# Nanobody edits against an ACT domain-containing protein

The target was an ACT domain-containing protein from Candidatus Micrarchaeota, possibly just one domain of it.

Target sequence: MKELLVLAKDRIGLLADLSYALGQENVNIESISADTMGDKAVIHLVVSDEKKGKEILERRGFIVLSSDAMVVKVIDRPGELAKVARTLSDAKVNIKNVQLVTKERNIALYLFRVDNVKKASSLLKGYM

Starting nanobody: EVQLVESGGGLVQAGGSLRLSCVASGIDFPADALAWYRQPPGNERDWVATIFERLTNYADSVKGRFTVSRDNAKNTLYLQMNSLEPEDTATYYCWDLDDQIWGQGTLVTVSS

The site spanned the target's strand residues L7–K9, K40 and Q99–T102, helical residues D17 and E58–R60, and loop residues including R11, D39 and G61–L65. Numbering ran sequentially along each chain, not by an antibody scheme.

All structures and effects here were predicted by a model and, however plausible, were not verified by measurement. Each mutant was made from and compared with the parent sequence, the best design up to that point.

## L to I at position 97

This CDR3 edit was expected to hurt badly. Leucine had rested against the target's F62, whereas isoleucine met G61 instead. Branching nearer the backbone may have suited the aromatic ring less well.

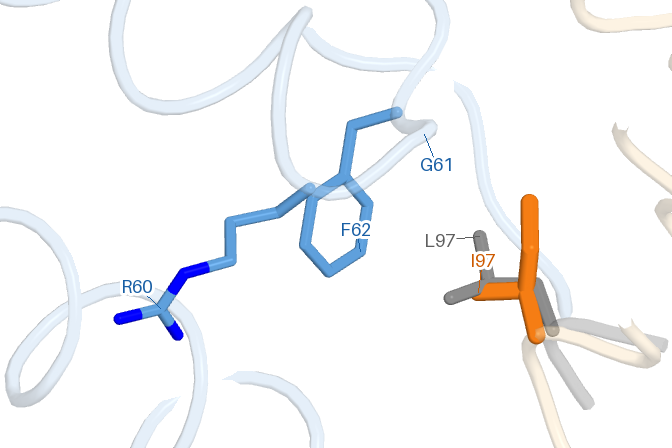
L to I at position 97 beside target R60, G61 and F62, with the old side chain gray, the new one orange and the target blue. Dashes in these pictures mark polar contacts in a single prediction; the text follows the consensus of the predictions, so the two can differ.

## T to N at position 50

Computed binding fell steeply with asparagine in this CDR2 position, and the model could not place the nanobody reliably. Threonine had hydrogen-bonded to the target's G61 backbone and touched I63, a dual role probably suited to its hydroxyl and methyl groups.

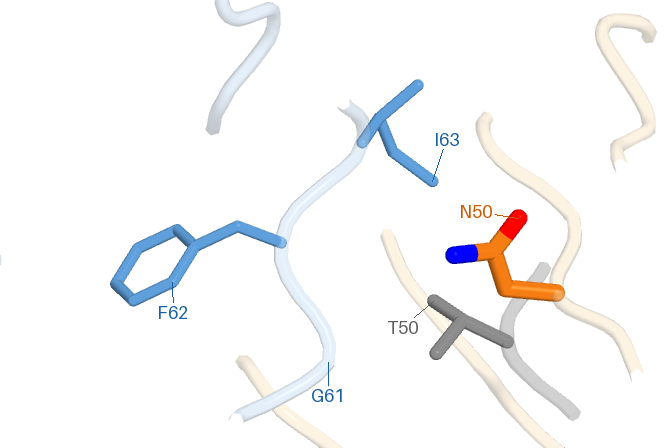
T to N at position 50, with target G61, F62 and I63.

## F to Y at position 52, L to S at 55, N to Y at 57, L to F at 97

Together these edits were expected to hurt greatly. No dependable pose emerged, so blame could not be assigned. Among the residues replaced, F52 had covered the target's L7, A8, K40 and I63, and L55 had lain against its Q99 and V101.

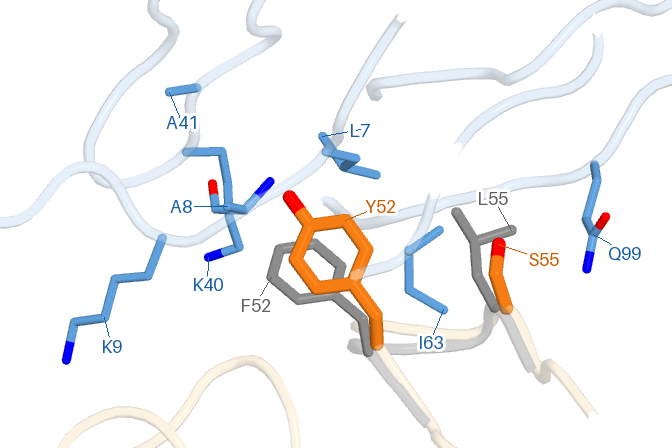
F to Y at 52 and L to S at 55, overlaid on the parent pose near target L7, K40, I63 and Q99.

## F to S at position 52, R to L at 54, L to G at 55, D to E at 98

Computed binding held about level, though in a different pose. The binder's S52 hydrogen-bonded to the target's G61 backbone, G55 only grazed I63, and E98 had no consistent partner. The new L54 covered the target's A8, K40 and I63, perhaps standing in for the lost phenylalanine. The parent sequence was retained.

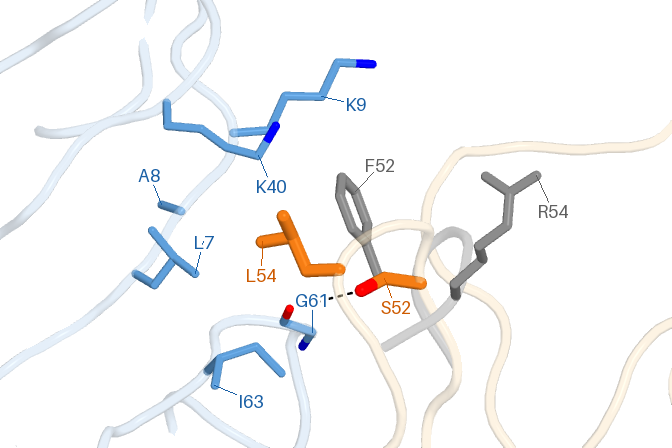
R to L at 54 and F to S at 52, with the old binder overlaid on the new pose near target A8, K40, G61 and I63.

## D to Q at position 32, F to S at 52, R to S at 54, L to G at 97

This combination sent computed binding far down and left the pose uncertain. It removed a salt bridge to the target's K40 and shrank three side chains that had touched the target. Unlike the previous mutant, it offered no leucine to cover for F52.

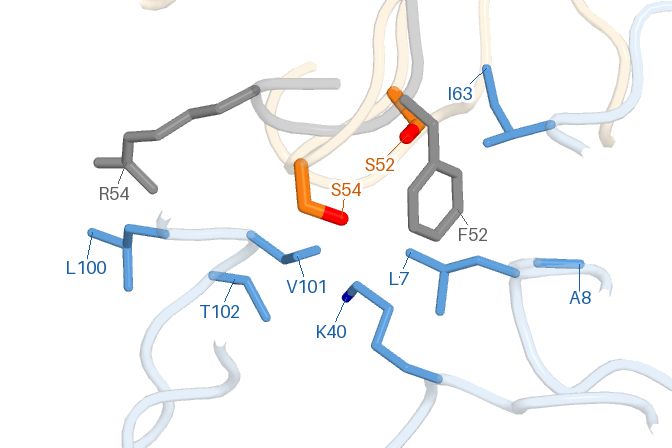
F to S at 52 and R to S at 54, overlaid on the parent pose near target L7, I63 and L100.

## T to Q at position 50, E to L at 53, R to K at 54, L to F at 97

A large drop in computed binding followed. The binder's F97 reached the target's R11, L14, G61 and F62, and K54 made a backbone hydrogen bond with Q99. However, the hydrogen bond from position 50 to the target's G61, the salt bridge from 53 to K40 and the contact from L55 to V101 all disappeared. No single loss could be blamed.

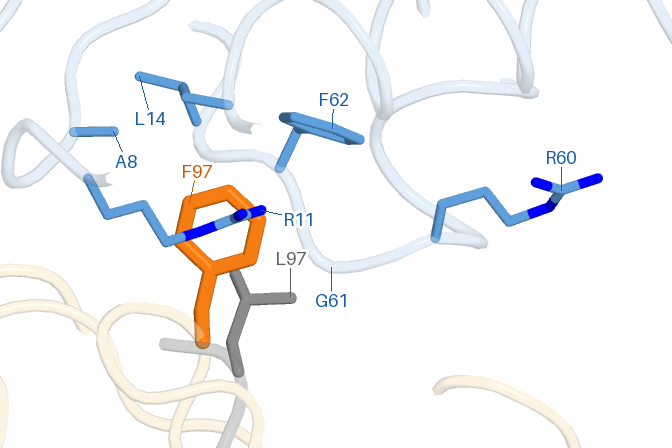
L to F at position 97, with target R11, L14, G61 and F62.

## D to G at position 32, E to P at 53, L to Q at 55, L to E at 97

These edits were expected to hurt severely, and no convincing complex formed in the model. They removed both salt bridges to the target's K40 and made two contacting leucines polar or charged, any of which could have mattered.

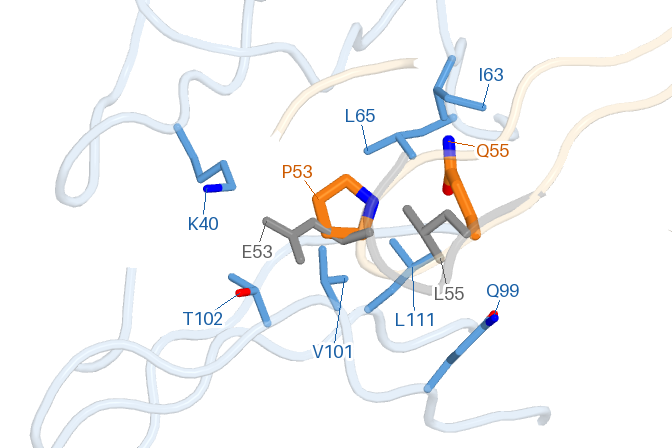
L to Q at 55 and E to P at 53, overlaid on the parent pose near target K40, Q99 and V101.

## F to V at position 52

Valine alone lowered computed binding sharply, leaving no reliable pose. It was probably too short to span the target's L7, A8 and I63 as phenylalanine had.

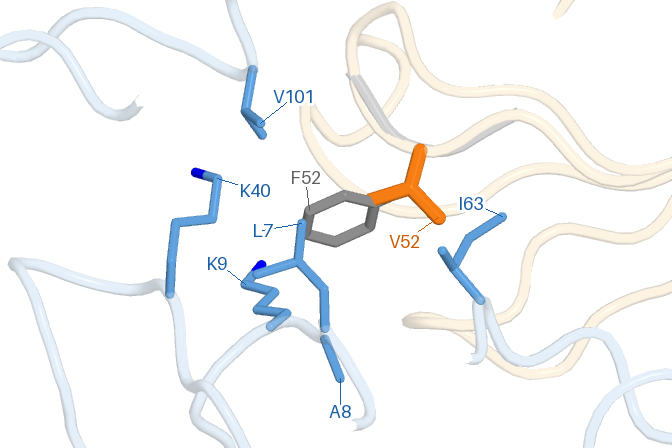
F to V at position 52, overlaid on the parent pose near target L7, A8 and I63.

## D to V at position 32

Computed binding went up with this CDR1 edit, and the mutant became the parent sequence. Aspartate had formed a salt bridge with the target's K40 but also sat near its negative D39. Valine only brushed the target's K9, so relief of repulsion may have outweighed the lost bridge. The binder's Y37 also gained a hydrogen bond to the target's R60 backbone, and F52 reached K9.

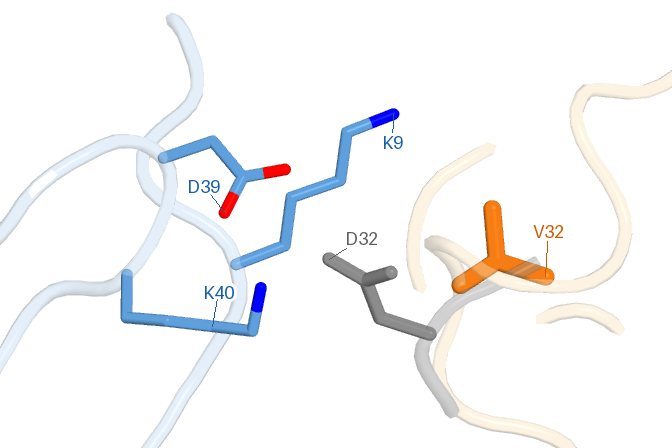
D to V at position 32, with target K9, D39 and K40.

## N to Q at position 57

Lengthening this CDR2 amide was expected to help, and the edit was carried forward. Asparagine had hydrogen-bonded to the target's E58. Glutamine instead bonded to the backbone of the target's F62 and V64 and leaned on I63, apparently thanks to its extra reach. The binder's F52 also picked up contact with I63.

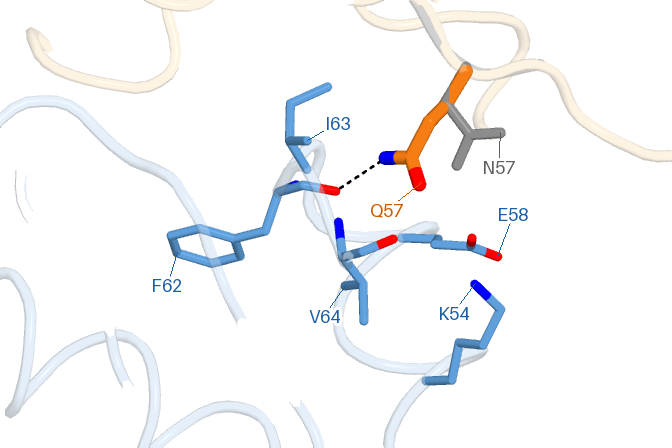
N to Q at position 57, with target E58, F62, I63 and V64.

## A to G at position 31

Computed binding hardly moved, so this CDR1 edit was not kept. Both residues merely skimmed the target's K9. The binder's D28 gained a salt bridge to K9, while W47 lost a hydrogen bond to the target's E58 backbone.

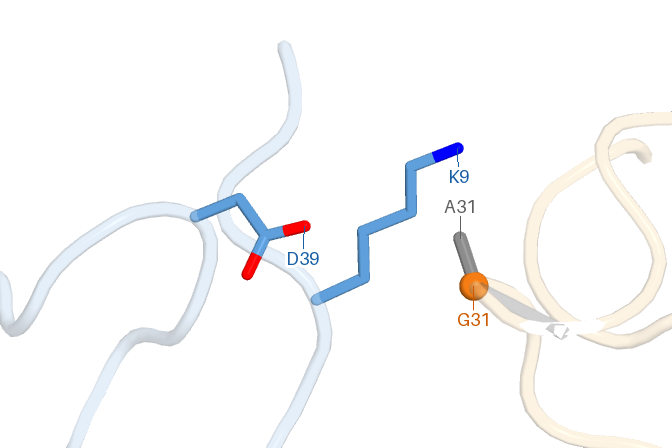
A to G at position 31, with target K9 and D39.

## W to E at position 95

Glutamate in this CDR3 position was expected to hurt heavily, and the pose became uncertain. Tryptophan had scarcely touched the target's R60, so contacts did not explain the result. It may have supported the nanobody's own structure.

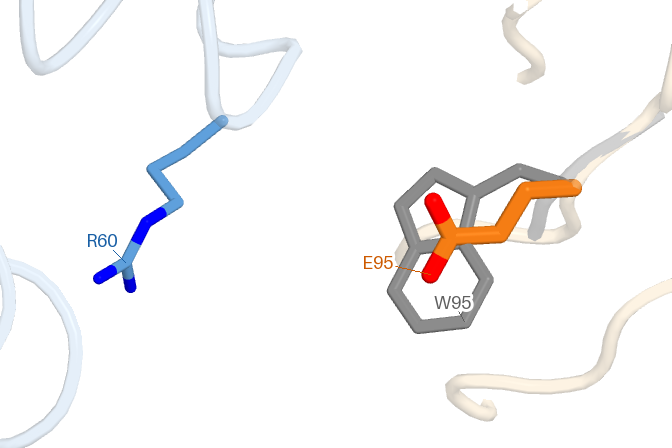
W to E at position 95, with target R60.

## F to L at position 52

Leucine left computed binding essentially unchanged and was not adopted. It kept contact with the target's L7, A8, K40 and I63, though not K9. Compared with valine, this suggested that hydrophobic reach mattered more than an aromatic ring.

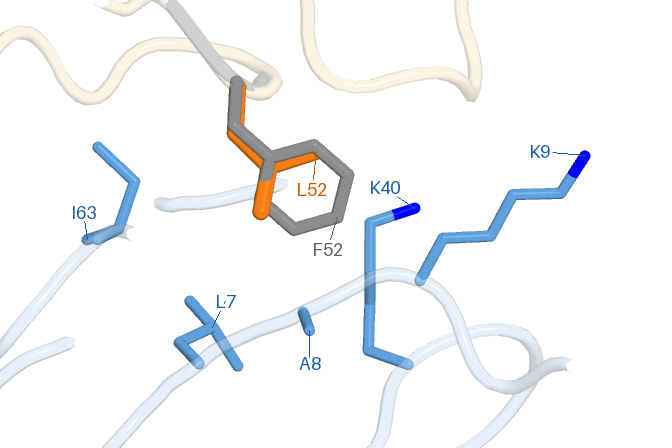
F to L at position 52, with target L7, A8, K9, K40 and I63.

## A to G at position 31, V to N at 32, E to L at 53, Q to K at 100

Computed binding rose, and all four edits entered the parent sequence. The binder's N32 hydrogen-bonded to the target's K9, and K100 replaced a hydrogen bond to the target's D17 with a salt bridge. L53 gave up glutamate's polar bonds but still lay against the target's K40, V101 and T102. The binder's D28 paired with K9, despite nearing the target's D39. Only the glycine had been tried alone, to little effect, so credit remained shared.

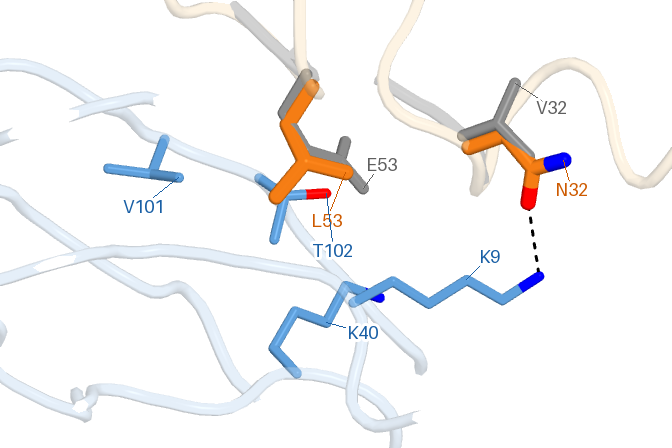
E to L at 53 and V to N at 32, with target K9, K40, V101 and T102.

## L to N at position 53

Asparagine here was expected to hurt. It still met the target's V101 and T102 but lost K40, which the binder's F52 now touched. Leucine probably suited the hydrocarbon stem of that lysine better.

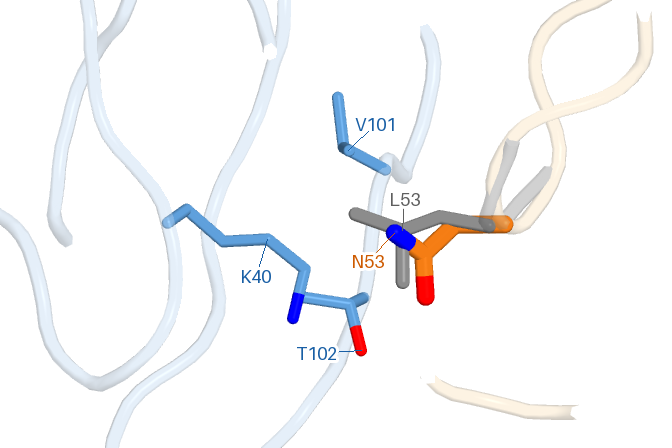
L to N at position 53, with target K40, V101 and T102.

## L to F at position 53

With phenylalanine, computed binding stayed about the same, and leucine was retained. The ring preserved contact with the target's K40, V101 and T102, suggesting room for either hydrophobic shape.

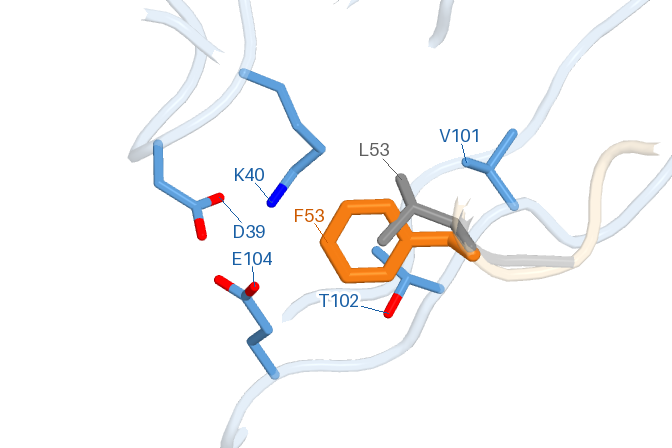
L to F at position 53, with target K40, V101 and T102.

## F to G at position 52, R to H at 54, L to V at 55, D to F at 98

Computed binding plunged, and the model found no trustworthy pose. The edits stripped the side chain from position 52, altered two residues lying along the target's V101 strand, and removed a salt bridge to the target's R11. Their effects could not be separated.

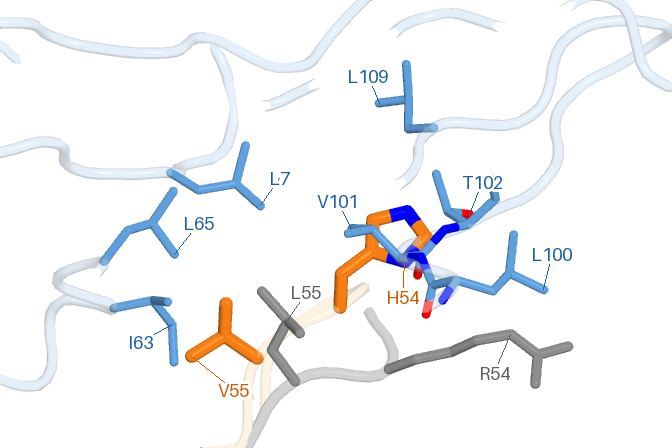
L to V at 55 and R to H at 54, overlaid on the parent pose near target I63, L100 and V101.

## The resulting design and what the predictions favored

The best design carried A to G at position 31, D to N at 32, E to L at 53, N to Q at 57 and Q to K at 100. Its computed binding was far above the starting nanobody's, with a confidently modelled interface.

Final sequence: EVQLVESGGGLVQAGGSLRLSCVASGIDFPGNALAWYRQPPGNERDWVATIFLRLTQYADSVKGRFTVSRDNAKNTLYLQMNSLEPEDTATYYCWDLDDKIWGQGTLVTVSS

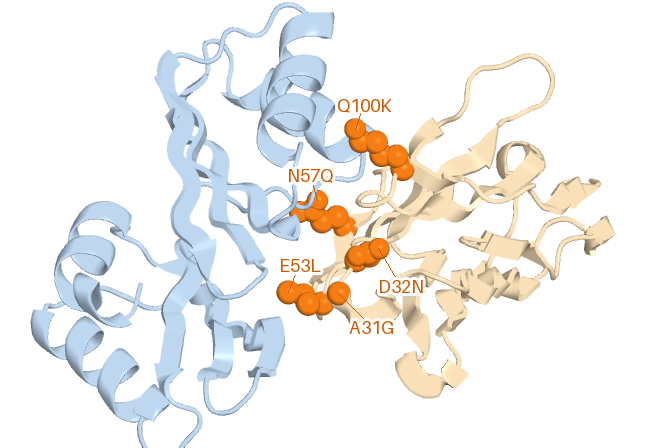
The final complex, with the target pale blue, the binder pale orange and side chains differing from the start as orange spheres.

The predictions favored hydrophobic CDR2 side chains: F or L at 52 over the target's L7, A8 and I63, and L or F at 53 against K40, V101 and T102. The binder's R54 and L55 lined the target's V101 strand, though neither was edited alone. The target's backbone from R59 to V64 took hydrogen bonds from the binder's Y37, T50 and Q57, while L97 met its F62.

Around this core, the favored design had a neutral residue at 32 and paired its D28, D98 and K100 with the target's K9, R11 and D17. The predictions argued against aspartate at 32, asparagine at 50 or 53, valine at 52, glutamate in place of W95, and isoleucine at 97.